The target was a GH36 C-terminal domain-containing protein from Lactiplantibacillus, and the sequence used may represent just one of its domains. The binder was a 118-residue nanobody (VHH).

Target sequence: MIKYQQLKSTFIKAHFYRLPTTRHVVAWLLVTADKKQAICCYLNGLNSAVKTQHPLPLHYLDAELTYSDSSGNSYTGHQLNTMGIPLKPTNADFTSQLIYLRQS

Starting nanobody: QVQLQESGGGLVQAGGSLRLSCAASAALSDIILMGWYRQAPGKERAAAAAASIDGNTTAADSVKGRFTISRDNAKNTVYLQMNSLKPEDTAVYYCAAILWDDNGPTYWGQGTQVTVSS

The site combined a helix bearing Y4, L7, K8, F11 and I12 with strands bearing F16, R18, V26, W28, L30, C41, L43, S96 and L98. Residues are numbered sequentially along each chain, without an antibody numbering scheme. All structures and binding effects were computed, and none was measured. Each mutant was built from and compared with the parent, meaning the best design up to that point.

The modeled complex suggested that I98→W, in CDR3, loosened binding relative to the starting design. The isoleucine had rested against target C41, Y42, L43, S96 and L98. The mutant could not be placed with confidence, so crowding by the larger ring was only a possible explanation. The swap was dropped.

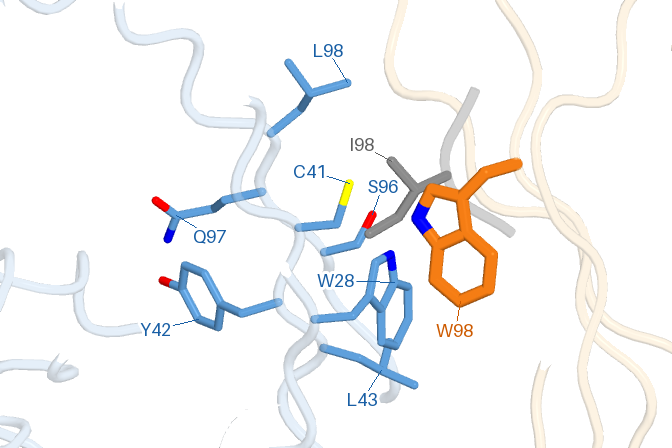
I98→W near target C41, L43 and S96, with the old side chain gray, the new one orange and target residues blue. Dashes in these pictures mark polar contacts in a single prediction; the text follows the consensus of the predictions, so the two can differ.

When S52→G/N56→G/T58→W was applied to CDR2, binding was predicted to strengthen. Binder S52 had hydrogen-bonded to target W28 and leaned on F16, whereas N56 had only grazed them. Both glycines merely brushed F16. W58 lay against target R18, giving up the threonine's hydrogen bond to it and its contact with W28. An indole can stack favorably on arginine, and glycines may let a loop settle differently, but no single swap could be credited. This mutant became the parent.

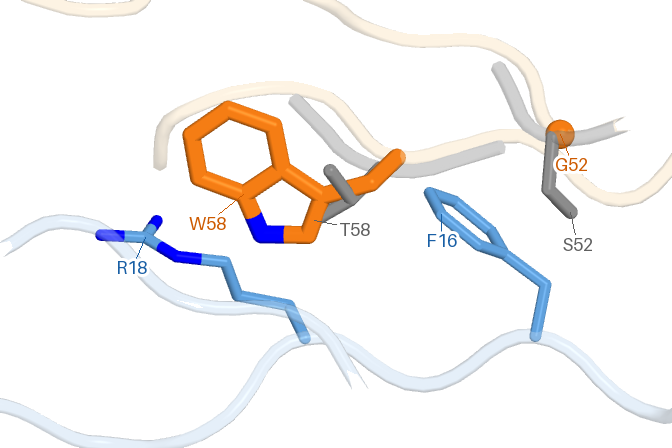
T58→W and S52→G near target F16 and R18, with the old binder laid onto the new pose.

Swapping I98→W into this new parent was expected to leave a weaker binder. This time there was a pose to inspect: the tryptophan kept the isoleucine's contacts with target C41 and S96 and also reached W28 and L43. The added contacts did not explain the loss, although both attempts were consistent with a position suited to a smaller side chain. I98 stayed.

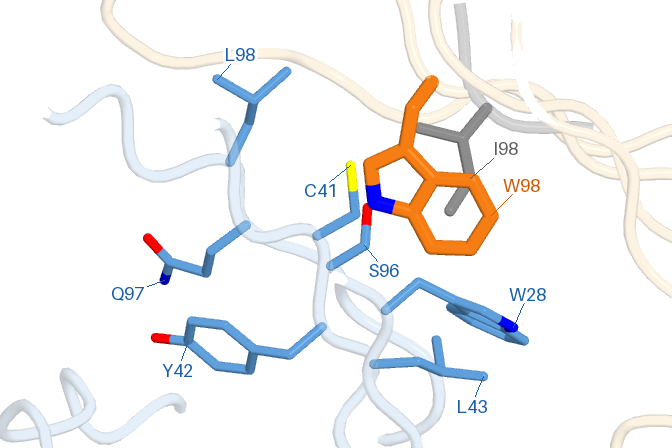
I98→W among target W28, C41, L43, S96 and L98.

The predicted interaction between the target and the A50→Y/W58→E/G104→W mutant suffered badly. In the parent, A50 sat against target W28, W58 against R18, and the G104 backbone hydrogen-bonded to S96. No reliable pose emerged for the mutant. Large rings replacing small residues may have been hard to accommodate, but the effects were inseparable and all three swaps were discarded.

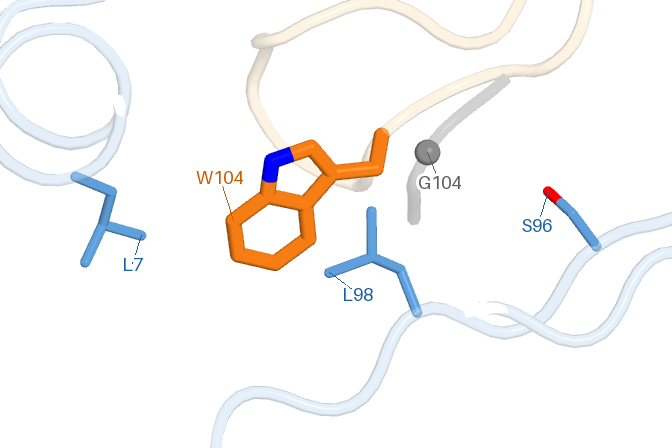
G104→W near target L7, S96 and L98.

Modeling suggested that D30→G/I53→T/P105→V loosened binding greatly. Binder D30, in CDR1, had formed a salt bridge with target K8, while I53 had lightly touched F11, I12 and L30, and P105 had skimmed S96. The mutant's placement was uncertain. Losing the charge pair was one plausible cause, as was altered loop shape, and the parent was retained.

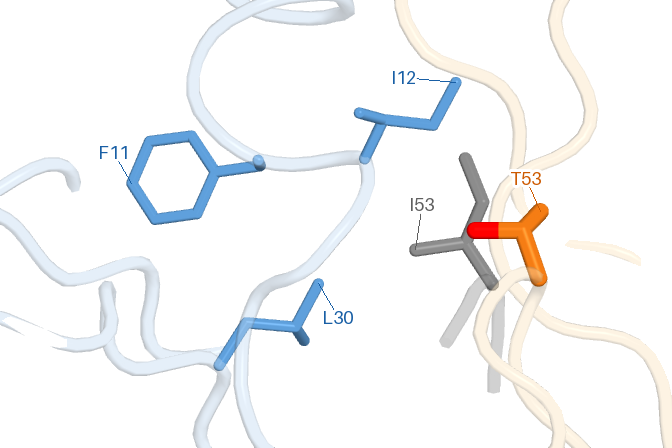
I53→T near target F11, I12 and L30, with the mutant laid onto the earlier design's pose.

With W100→E applied in CDR3, the hold on the target was predicted to weaken sharply. The tryptophan had nestled among target Y4, Q5, L7, K8, F11 and I39, with its backbone hydrogen-bonded to Q5. The glutamate mutant had no dependable pose. A carboxylate was probably a poor substitute on this largely nonpolar patch, even with K8 nearby, and it was not kept.

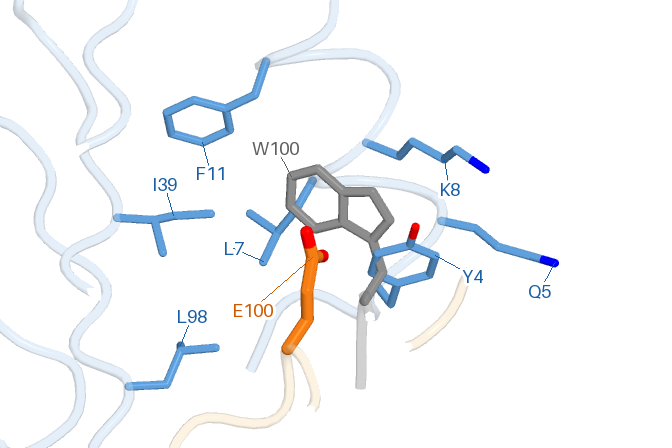
W100→E beside target Y4, Q5, L7, K8, F11 and I39.

Swapping in G52→S/G56→N/D102→T gave a weaker predicted binder. The restored S52 met target F16 and W28, and N56 grazed both, where the glycines had only brushed F16. In CDR3, D102 had formed a salt bridge with target K3, whereas T102 rested on target L98. Either the lost charge pair or the loss of the glycines could have been responsible. The parent stood.

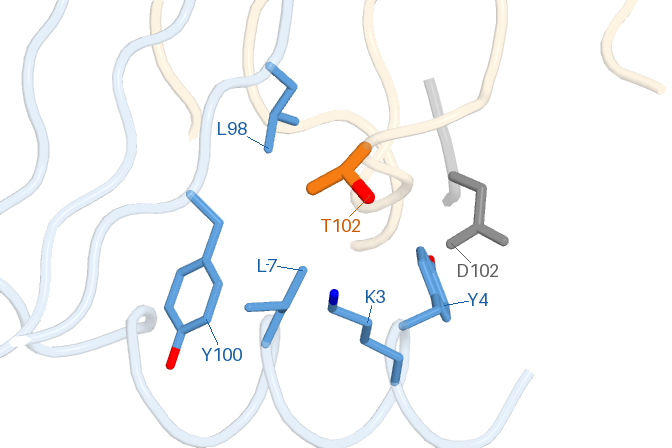
D102→T near target K3, Y4 and L98.

The computed interaction between the target and the W100→F mutant suffered. Phenylalanine still touched target Y4, K8 and F11, but it lacked the tryptophan's contacts with Q5, L7 and I39. The loss was milder than with glutamate, suggesting that an aromatic ring did part of the job and the larger indole filled the patch better. W100 remained.

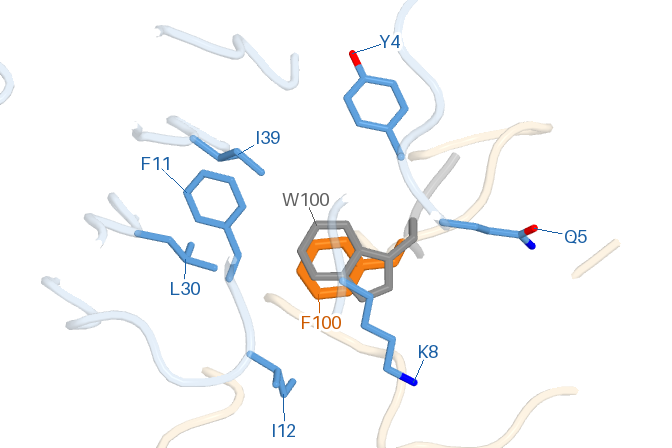
W100→F beside target Y4, K8, F11 and I39.

The modeled complex indicated that A50→F/G56→W/W58→E loosened binding. Position 50 moved its contact from target W28 to V26. W56 spread over F16, R18 and W28, where glycine had hardly touched the target, and E58 added a salt bridge to the R18 contact that tryptophan had made. These apparently favorable contacts did not account for the result, and the swaps were dropped.

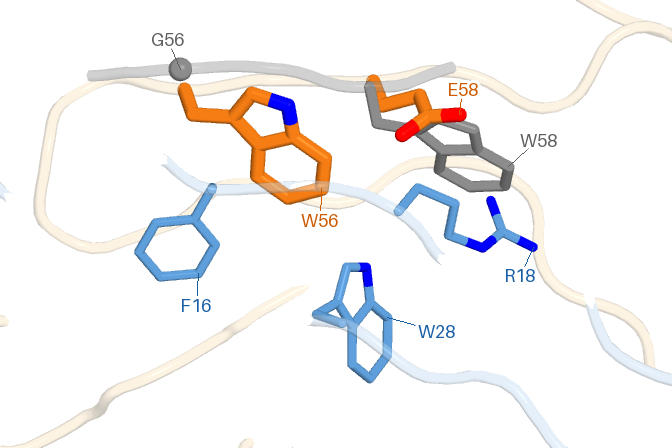
G56→W and W58→E near target F16, R18 and W28.

When L33→T was applied in CDR1, binding was expected to weaken greatly. In this parent the leucine lay against target F16 and W28, and its replacement left no trustworthy pose. Threonine is shorter and carries a hydroxyl, so it probably covered those aromatic rings poorly. The leucine was retained.

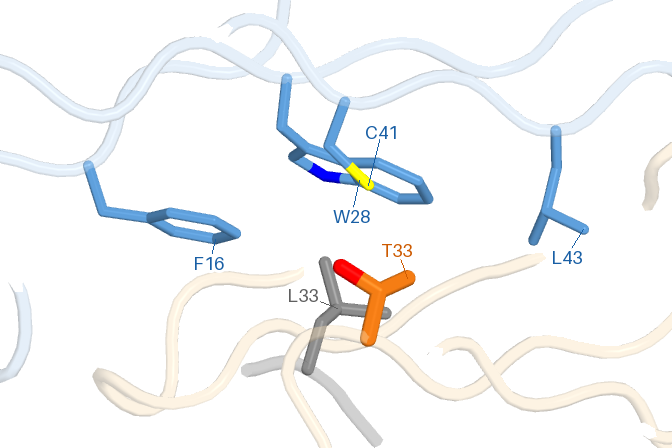
L33→T near target F16, W28, C41 and L43.

Swapping in I53→P left the nanobody a stronger predicted binder. The isoleucine had only skimmed target F11, I12 and L30, but proline settled against F16, W28 and L30. Elsewhere, binder L33 gained contact with target V26, A96 with target L43, and I98 with target L98. The compact ring may have both fitted the nonpolar surface and steadied CDR2. This mutant became the parent.

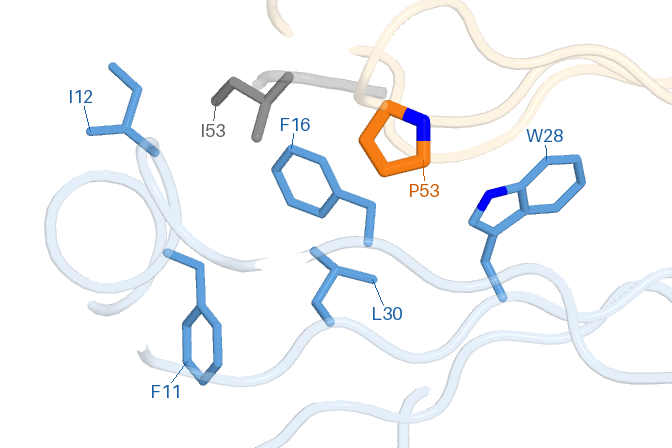
I53→P among target F11, I12, F16, W28 and L30.

The modeled interaction between the target and the L33→N mutant suffered severely. Leucine had by then been touching target V26, W28, C41, Y42 and L43, of which asparagine kept only W28. The pose shifted, and framework Y37 lost its hydrogen bonds to the backbone of target H24 and L43. A polar amide likely fitted poorly here despite its similar size, and the swap was rejected.

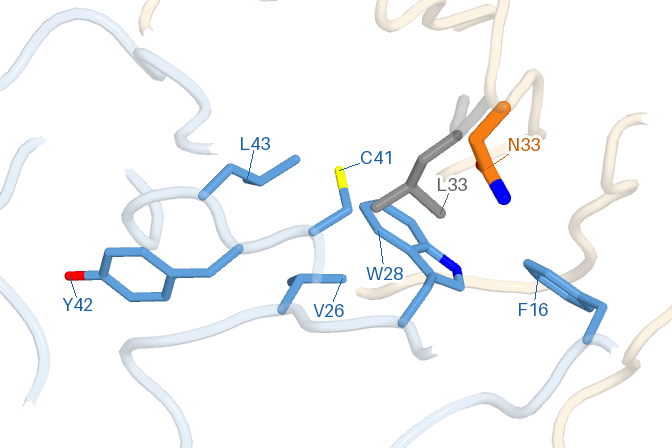
L33→N among target V26, W28, C41, Y42 and L43.

The model suggested that P53→Y loosened binding. Tyrosine touched target I12 and F16 and hydrogen-bonded to the I12 backbone, but gave up proline's contacts with W28 and L30. Binder L33 also lost touch with target V26 and Y42. The new hydrogen bond apparently did not make up for proline's closer fit, so P53 stayed.

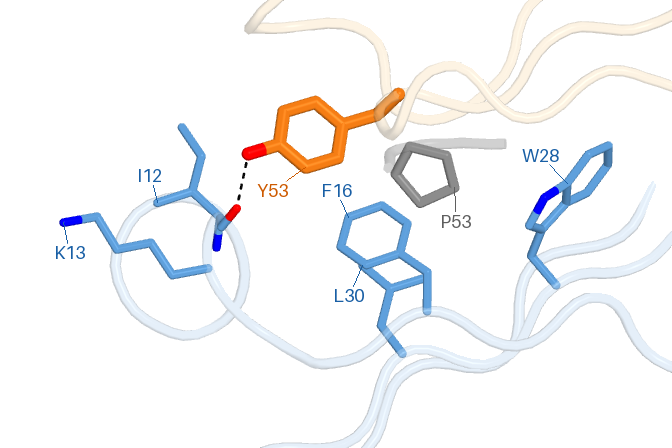
P53→Y near target I12, F16, W28 and L30.

Once L33→D was applied, the predicted hold on the target weakened drastically. Leucine's place among target V26, W28, C41, Y42 and L43 gave way to a complex that could not be modeled confidently. Burying a charge there would be costly, an interpretation in line with the threonine and asparagine results. The parent was unchanged.

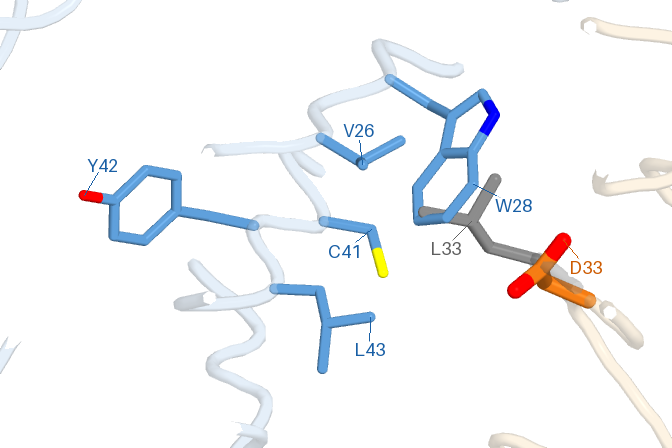
L33→D beside target V26, W28, C41, Y42 and L43.

Swapping in G35→L, in CDR1, was expected to leave about as good a binder as the parent. Glycine had grazed target L43, while leucine reached W28 in a shifted pose. Binder L33 gained target F16 but lost V26, Y42 and L43, and framework E44 formed a salt bridge with target R23. Gains and losses may have canceled, and the swap was not carried forward.

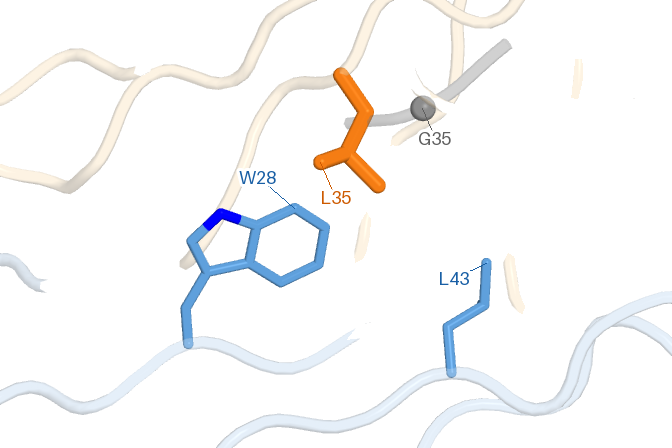
G35→L near target W28 and L43.

The predicted interaction between the target and the D30→Y/G52→L/D101→E mutant suffered. Y30 traded the salt bridge with target K8 for contacts with M1 and Q5. L52 leaned on target F16 and W28, and E101 on Y4, where their predecessors had made only glancing contact. The pose shifted, and binder I32 lost target L30. The missing salt bridge may have contributed, but it was not tested alone. None of these swaps was kept.

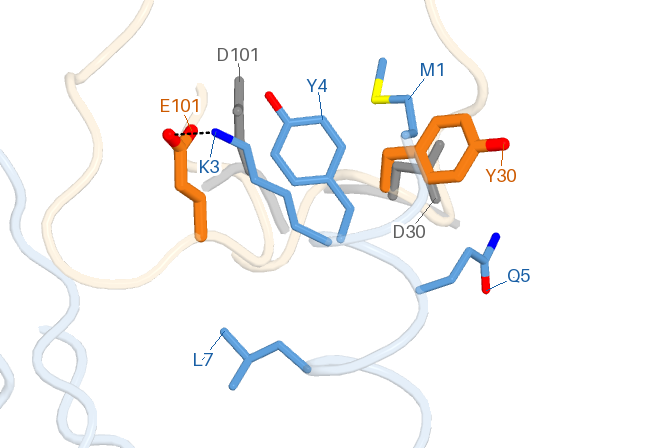
D30→Y and D101→E near target M1, Y4 and Q5, with the old binder laid onto the new pose.

The modeled complex suggested that L33→I tightened binding. Isoleucine kept target W28 and C41, gained F16, and let go of V26, Y42 and L43. As the pose shifted, framework Y37 lost its hydrogen bonds to the target backbone and met target L46, while binder E44 and R45 reached target N47. Unlike the polar replacements, isoleucine preserved the hydrocarbon character, and its different branching may have favored the new seating. The swap was kept.

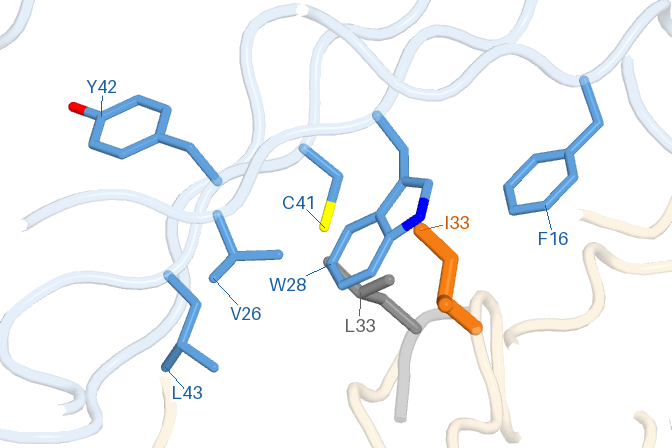
L33→I among target F16, V26, W28, C41 and L43.

That mutant was the best design overall, carrying L33→I/S52→G/I53→P/N56→G/T58→W. Its predicted binding was far better than that of the starting nanobody, and its interface was modeled with confidence.

Final nanobody: QVQLQESGGGLVQAGGSLRLSCAASAALSDIIIMGWYRQAPGKERAAAAAAGPDGGTWAADSVKGRFTISRDNAKNTVYLQMNSLKPEDTAVYYCAAILWDDNGPTYWGQGTQVTVSS

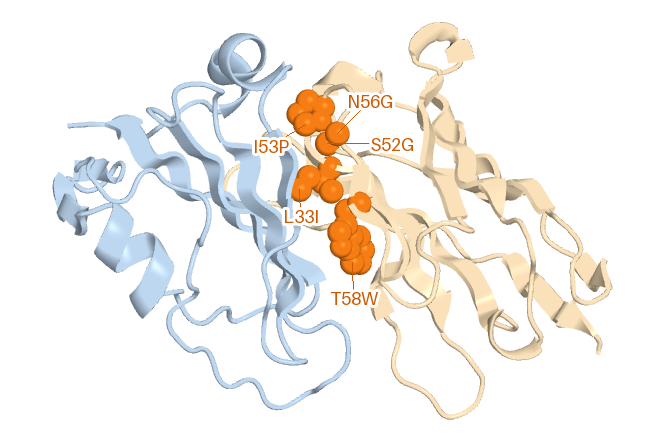
The whole final complex, with the target pale blue, the binder pale orange and side chains that differ from the start as orange spheres.

Overall, the predictions favored well-fitted nonpolar side chains on this target. Binder position 33 needed an aliphatic residue against target F16, W28 and C41, with isoleucine ahead of leucine. Position 100 favored tryptophan against the helix around Y4 and K8. Position 53 favored compact proline near L30, and position 98 did better with isoleucine than tryptophan near C41 and S96.

Support was less direct for G52, G56 and W58, which arrived together, and for the salt bridge from D30 to target K8, which was removed only alongside other swaps. The final model also showed binder G104 and T106 hydrogen-bonded to target S96 and F94, and framework Y37, R45 and W108 against target L46, though these were not individually tested.

The predictions argued against polar or acidic residues at 33, glutamate or a smaller ring at 100, and bulky aromatics at 53 or 98. Added contacts alone were a poor guide, since several mutants gained them and still lost predicted binding strength.